The target is small ribosomal subunit protein bS16 from Clostridioides difficile: MAVKIRLKRMGANKKPFYRIVVADSRAPRDGKFIEEIGYYNPISEPKQVRINDEKAIKWLATGAQPTEVVKKLLVKNGVIEKFEASKQAK

The starting binder is a nanobody, numbered sequentially along its chain: QVQLVESGGGSVQAGGSLRLSCVASGDTVFLLAYGWFRQAPGKEREGVAALDRVDERTYYADSVKGRFTVSLDNAKNTVYLQMNSLKPEDTALYYCAANEATYDDHFLPSNYKYWGQGTQVTVSA

Here is the predicted structure of the unmutated complex.
């Protein structure tokens, strides 16, 4: 089963807001998802990104594939660094 | 802030190809939508191709489908428009556009906050 981490748009009109979700890659992009791991508000000042690091790292460890935009958000928020550190064992 | 700079325009005979580039710089991690628009003399600006990073789809105007391809090099923050089988009616000033959110109408110019200066494409018969 292929699992992706992708953005899901909320508030489709004038006030876009995005959930960061884990979903089966075969699911419709606007359909059901397995778990929400954060959100992104592009119109706030400053822009708001919230990511549950523990959930994100768990799904990354299972081989979930972030979209390119989600990958950039995970890098910017330090999640990829934490994930790589967790693989090298403490 | 985001800056967009187009390049790759020029003159070509009908049937030819050109590849336009649009380099995005600045705070580009938040760009979720890219679009290519064009404006011929005496006409309104029209959408040509768009790339939505949320649904990971590309969109094309009917007049260019099958001939134009939009793509993104994430590492270089560069959007491309590959234009094949060019026709004289493709002659226009081509603009790159981008936005920090996605909307349903991919070809509505007011949905894009950032714009480049444009690059001229001229297709002779």
């Amino acid at each position: 089963m292929a699992v992706k981490i992708r953005l899901k748009r909320m508030g489709a009109n004038k006030k876009p807001f995005y959930r960061i979700v884990v979903a089966d890659s075969r699911a419709p992009r606007d359909g059901k998802f397995i778990e929400e791991i954060g959100y992104y508000n592009p119109i706030s000042e400053p822009k708001q990104v919230r990511i549950n690091d523990e959930k994100a790292i768990k799904w990354l460890a299972t081989g979930a594939q972030p979209t390119e935009v989600v990958k950039k958000l995970l890098v910017k928020n330090g999640v990829i660094e934490k994930f790589e550190a967790s693989k090298q064992a403490k | 802030q985001v800056q967009l700079v187009e390049s790759g325009g020029g003159s070509v005979q009908a049937g030819g190809s050109l590849r336009l580039s649009c380099v995005a710089s600045g705070d580009t991690v938040f760009l979720l939508a890219y679009g290519w628009f064009r404006q011929a003399p005496g006409k309104e600006r029209e959408g040509v191709a768009a790339l939505d990073r949320v649904d990971e789809r590309t969109y094309y105007a009917d007049s260019v489908k099958g001939r134009f391809t939009v793509s993104l090099d994430n590492a270089k923050n560069t959007v491309y428009l590959q234009m094949n089988s060019l026709k004289p009616e493709d002659t226009a000033l081509y603009y790159c556009a981008a936005n920090e959110a996605t909307y349903d109408d991919h070809f509505l110019p007011s949905n894009y906050k950032y714009w480049g200066q444009g690059t001229q494409v001229t297709v002779s018969a």

The site on the target spans helix residues E68, V69, K72, L73 and K76, strand residues L7, R9, Y18, Y40 and V49, and loop residues N13, P16, R29, P42, K47 and T67. It mixes hydrophobic and positively charged side chains. However believable they seem, all structures and binding effects here are computed, not measured. Each step modifies the baseline, the best design so far.

What do F30E in CDR1 and A101K in CDR3 do together? Binder F30 lies against target Y40, K47, L73 and K76, and A101 touches target P16.

Prediction: The variant is far less likely to bind, by the model, and has no reliable pose. Losing the aromatic ring or adding a lysine near a basic surface could each be responsible. The baseline stays.

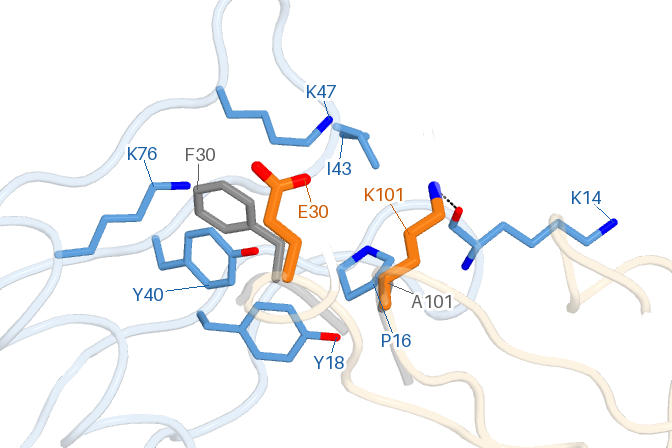
F30E and A101K near target Y40, K47, K76 and P16, with old side chains gray, new ones orange and target residues blue. The close-ups each come from a single predicted structure, whose polar contacts are dashed; some don't hold up in repeat predictions, and the text doesn't count them.

How do R53E and R57E in CDR2 fare? Binder R53 touches target V69 and sits near the like charge of target K72, while R57 makes no lasting contact.

Prediction: Predicted affinity is higher, and both changes enter the baseline. E53 still touches target V69, and E57 forms a salt bridge with target R29. Removing positive charge near a basic site probably helps, though neither change is tested alone.

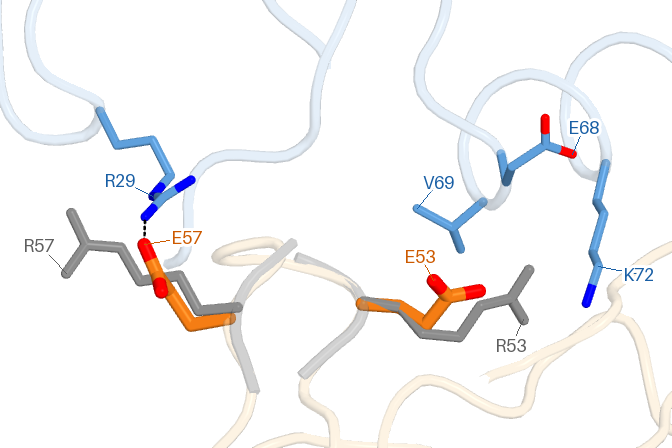
R53E and R57E with target R29, E68, V69 and K72.

What about T102Y in CDR3? Binder T102 hydrogen-bonds through the backbone to target R9 and Y18, and also through its side chain to Y18.

Prediction: This change is predicted to impair binding and is dropped. Y102 keeps only the backbone bond to target Y18. The large ring probably cannot put its hydroxyl where threonine does.

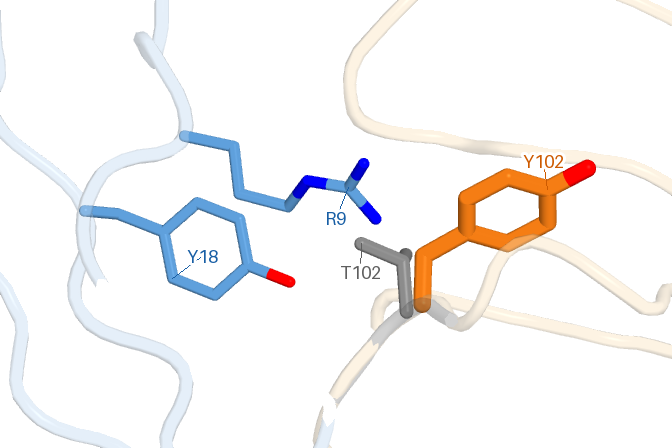
T102Y beside target R9 and Y18.

What comes of enlarging two side chains with V54L and Y103W? Binder V54 in CDR2 rests on target L7 and Y18, and Y103 in CDR3 on target K14 and P16.

Prediction: The pair is predicted to be harmful, so the baseline holds. L54 additionally reaches target R9 and W103 reaches target N13, while binder E53 gains a salt bridge and E57 loses its own. These contacts do not clearly explain the decline.

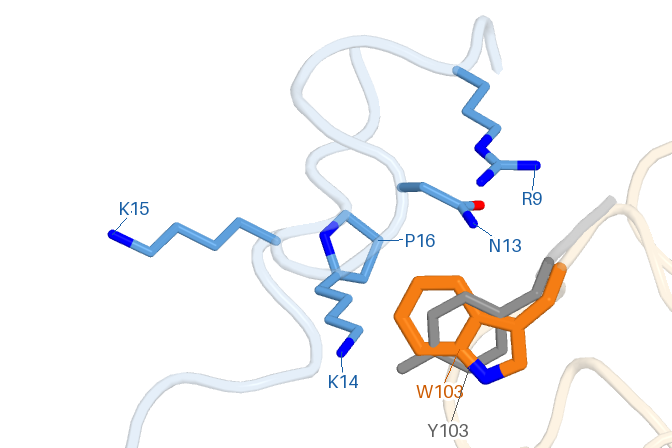
Y103W among target R9, N13, K14, K15 and P16.

Does the length of an acid matter in D55E? Binder D55 in CDR2 touches target R29 and makes a backbone hydrogen bond to it.

Prediction: The change is predicted to be advantageous and is carried forward. E55 forms a salt bridge with target R29, apparently taking over from binder E57, and binder F30 regains a contact with target L73. The longer side chain may reach the arginine more comfortably.

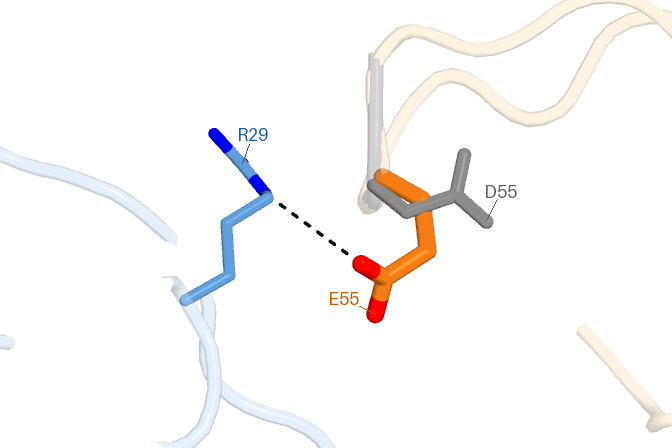
D55E next to target R29.

What follows from L31R with D104Q? Binder L31 in CDR1 only grazes target V69. D104 in CDR3 has a salt bridge to target R9 and a backbone hydrogen bond to target N13.

Prediction: Predicted affinity is much lower, no dependable pose emerges, and both changes are discarded. Together they add positive charge and remove negative charge opposite a basic surface, a plausible but unproven cause.

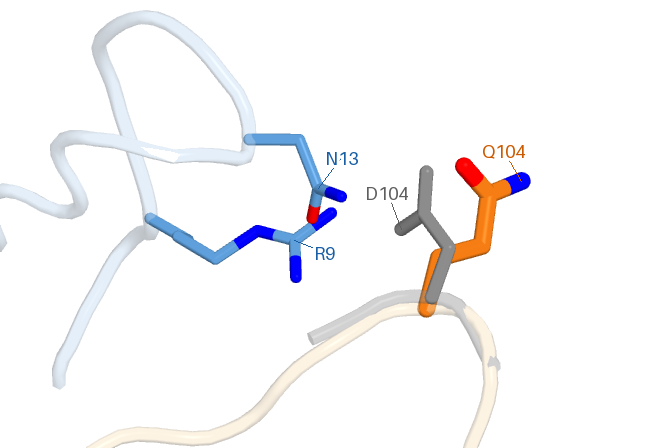
D104Q near target R9 and N13, with the variant overlaid on the baseline's pose.

How does the model respond to V29D in CDR1? Binder V29 leans on target K72 and K76.

Prediction: The change is predicted to be harmless but no advance, and is not kept. D29 touches both lysines and forms a salt bridge with target K76. That gain may be offset as binder L32 loses target Y40 and framework residue N74 stops packing against target K72.

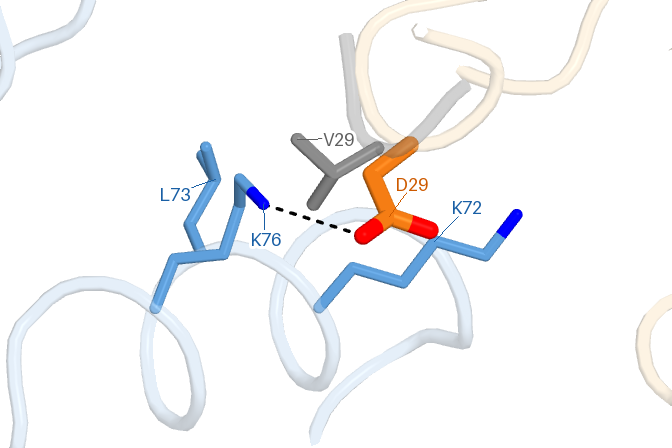
V29D beside target K72, L73 and K76.

What happens with D104E? Binder D104 pairs with target R9 and has its backbone bond to target N13.

Prediction: Predicted affinity is about the same, and D104 stays. E104 makes no persistent contact with the target, which suggests that the salt bridge here contributes little.

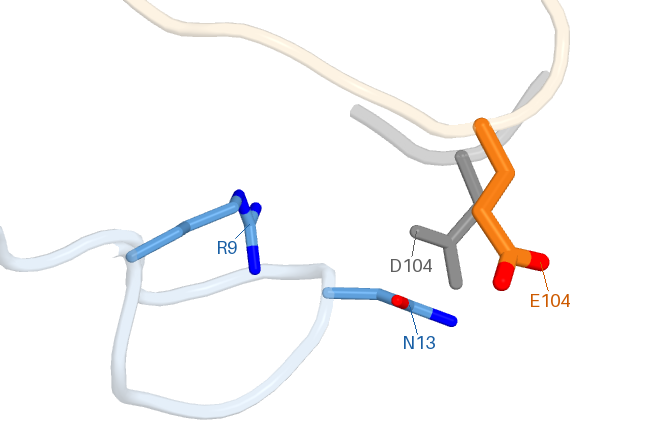
D104E with target R9 and N13.

What is the effect of T102E with Y103K in CDR3? Binder T102 hydrogen-bonds to target R9 and Y18, and Y103 lies along target N13, K14 and P16.

Prediction: This variant is less likely to bind, by the model, and is set aside. E102 gains a salt bridge with target R9 and still bonds to Y18, but K103 touches only target N13. Lost ring packing and a positive charge near target K14 may outweigh the new bridge, though the two changes cannot be separated.

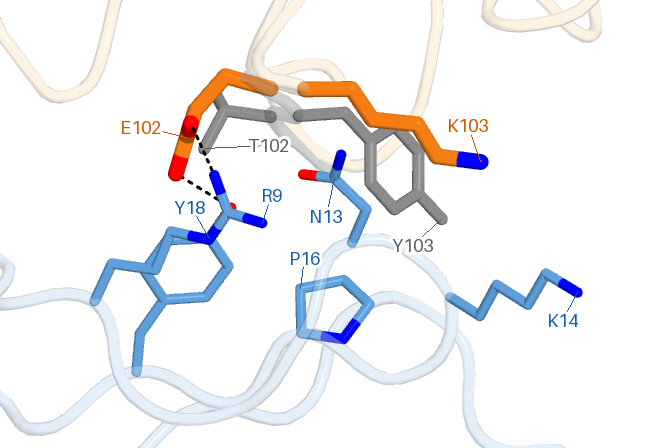
T102E and Y103K with target R9, N13, K14, P16 and Y18.

And shortening an acid in CDR3 with E100D? Binder E100 has a salt bridge to target K47 and a backbone hydrogen bond to target Y40.

Prediction: The change is predicted to be tolerated, without benefit, so the baseline stands. D100 preserves the same interactions, perhaps because the flexible lysine can meet either acid.

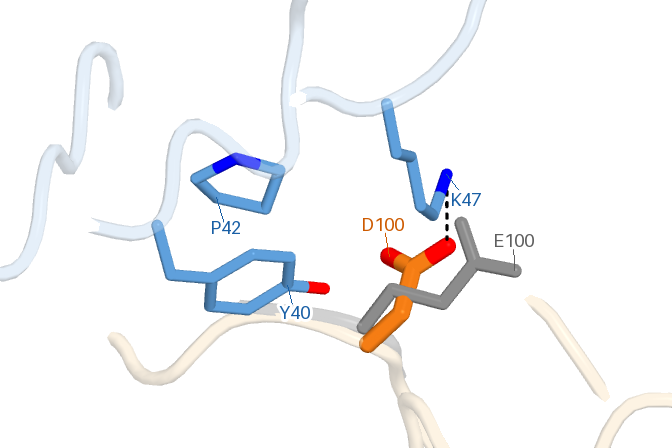
E100D near target Y40, P42 and K47.

What if E53L and E55L replace two CDR2 acids with leucine? Binder E53 touches target V69, and E55 is paired with target R29.

Prediction: Binding is predicted to be essentially unchanged, and the glutamates remain. L53 still touches target V69, while L55 trades the salt bridge for packing and a backbone bond with target R29. Negative charge thus seems optional at these positions, and the earlier gain in CDR2 may owe more to removing arginine.

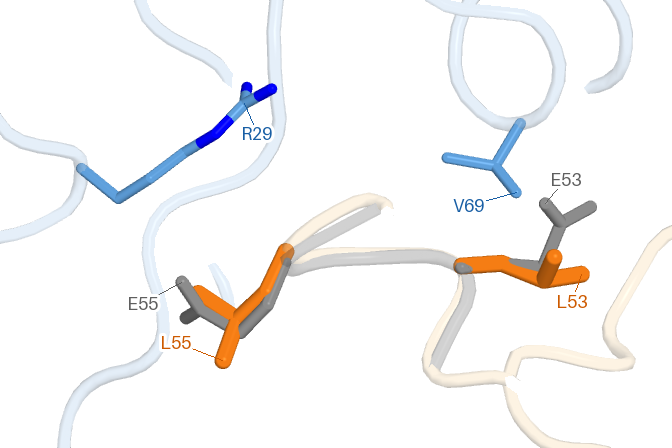
E55L and E53L with target R29 and V69.

How do the smaller side chains of F30N and V54A perform? Binder F30 contacts target Y40, K47, L73 and K76. V54 sits on target L7 and Y18, with a backbone bond to target R29.

Prediction: The pair is predicted to be severely damaging and is rejected. N30 hydrogen-bonds to target Y40 and touches K47 but no longer reaches L73 or K76. A54 keeps its packing partners and loses the backbone bond. Both variants lacking F30 fare very poorly, which points to the ring, although each carries a second change.

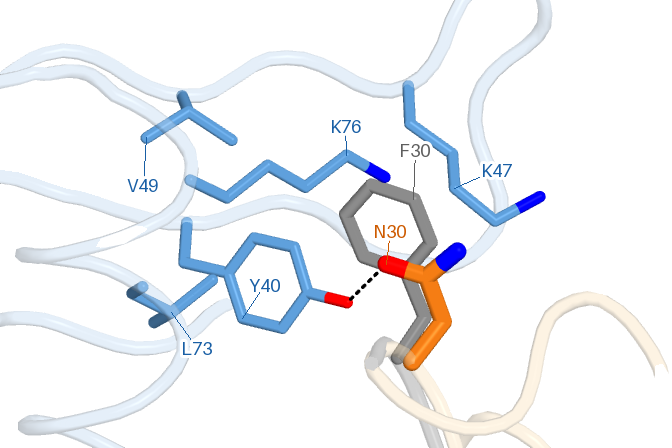
F30N among target Y40, K47, V49, L73 and K76.

What results from E56I in CDR2 with E100T in CDR3? Binder E56 has salt bridges to target K4 and R29 and touches target T67. E100 pairs with target K47 and bonds through the backbone to target Y40.

Prediction: These changes are predicted to improve binding, and both join the baseline. The salt bridges go, but I56 still touches target T67, T100 keeps the Y40 bond and K47 packing, and binder F30 now reaches target V49. Exposed salt bridges may barely repay the cost of shedding water, but which change helps is unresolved.

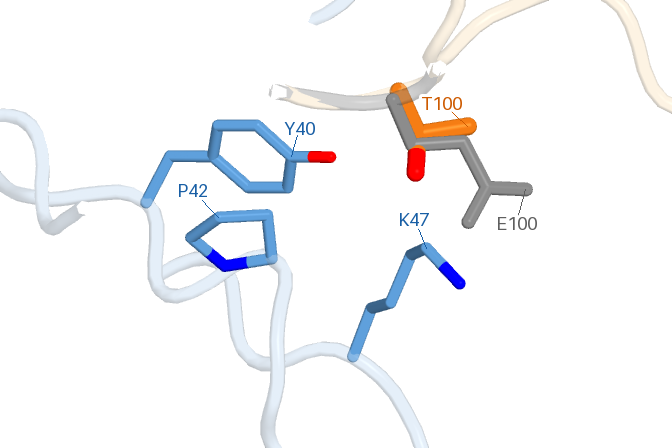
E100T beside target Y40, P42 and K47.

What about L32I with D104L? Binder L32 in CDR1 nestles against target L7, Y18, Y40 and V69, while D104 engages target R9 and N13.

Prediction: The pair is predicted to be roughly neutral and is not adopted. I32 retains only target Y18 and V69, and L104 holds target N13 but loses the R9 bridge. New hydrogen bonds, from binder L31 to target K72 and binder T102 to target R9, may compensate.

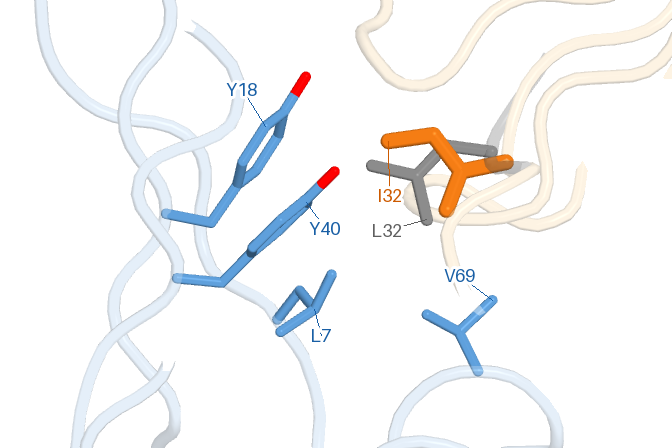
L32I with target L7, Y18, Y40 and V69.

How does T100R fare in CDR3? Binder T100 touches target K47 and makes the backbone bond to target Y40.

Prediction: Predicted affinity falls, and T100 stays. R100 loses the Y40 bond and puts positive charge next to target K47, while binder A101 loses contact with target P42. Repulsion and bulk are both likely causes.

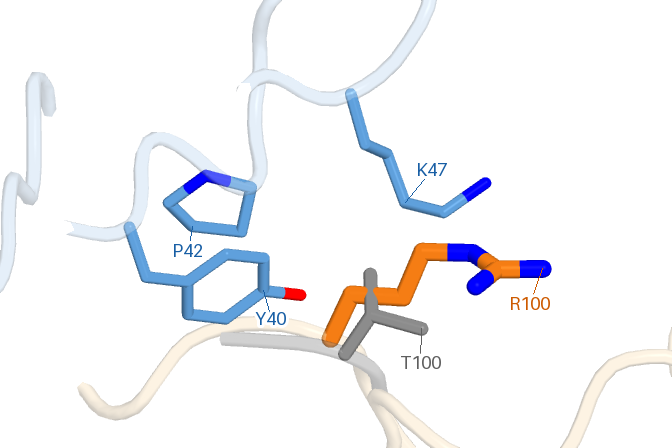
T100R near target Y40, P42 and K47.

What do T100I and D104Y do in CDR3? Binder T100 meets target Y40 and K47, and D104 meets target R9 and N13.

Prediction: The combination is predicted to be harmful and is left out. I100 touches target P42 but gives up Y40 and K47, while Y104 keeps target N13 without the R9 bridge. Since other variants lose that bridge at little cost, the missing Y40 bond is a plausible culprit, though tyrosine's bulk may also matter.

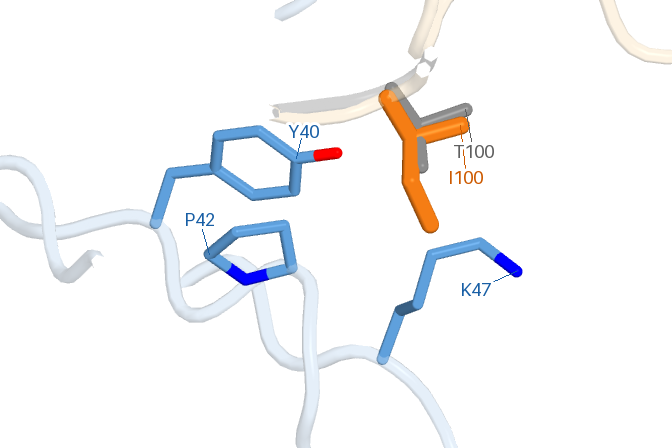
T100I with target Y40, P42 and K47.

The best design overall carries R53E, D55E, E56I, R57E and E100T. By the model, it is far more likely to bind than the start, with moderate confidence in its interface: QVQLVESGGGSVQAGGSLRLSCVASGDTVFLLAYGWFRQAPGKEREGVAALDEVEIETYYADSVKGRFTVSLDNAKNTVYLQMNSLKPEDTALYYCAANTATYDDHFLPSNYKYWGQGTQVTVSA

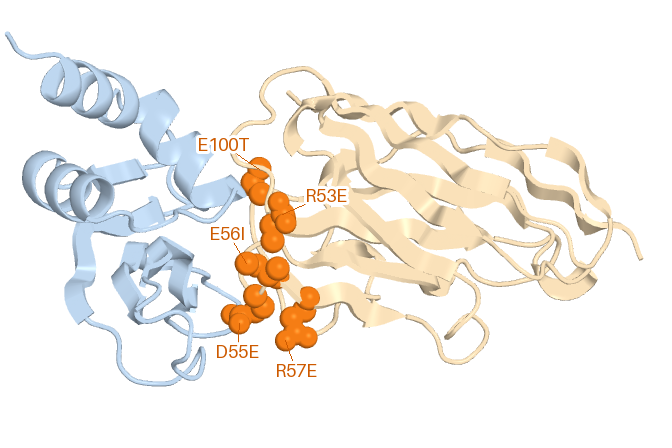
The whole final complex, with the target pale blue, the binder pale orange and side chains that differ from the start as orange spheres.

What does this target want from a binder? The predictions favor a hydrophobic core, with an aromatic F30 against target Y40, K47, V49, L73 and K76, and medium aliphatic residues at binder positions 32 and 54 near target L7 and Y18. In CDR3 they favor a small polar residue at 100 that preserves the backbone bond to target Y40, threonine at 102 for target R9 and Y18, and tyrosine at 103 over target P16. In CDR2, glutamate or leucine serves at 53 and 55, alongside I56 and E57. Binder positions 29 and 104 appear more forgiving.

The predictions argue against adding positive charge near the target's lysines and arginines, replacing F30 with a polar residue, or placing bulky side chains at 100 and 102. Extra salt bridges do not reliably raise predicted affinity, so they are a poor trade for existing packing and backbone bonds.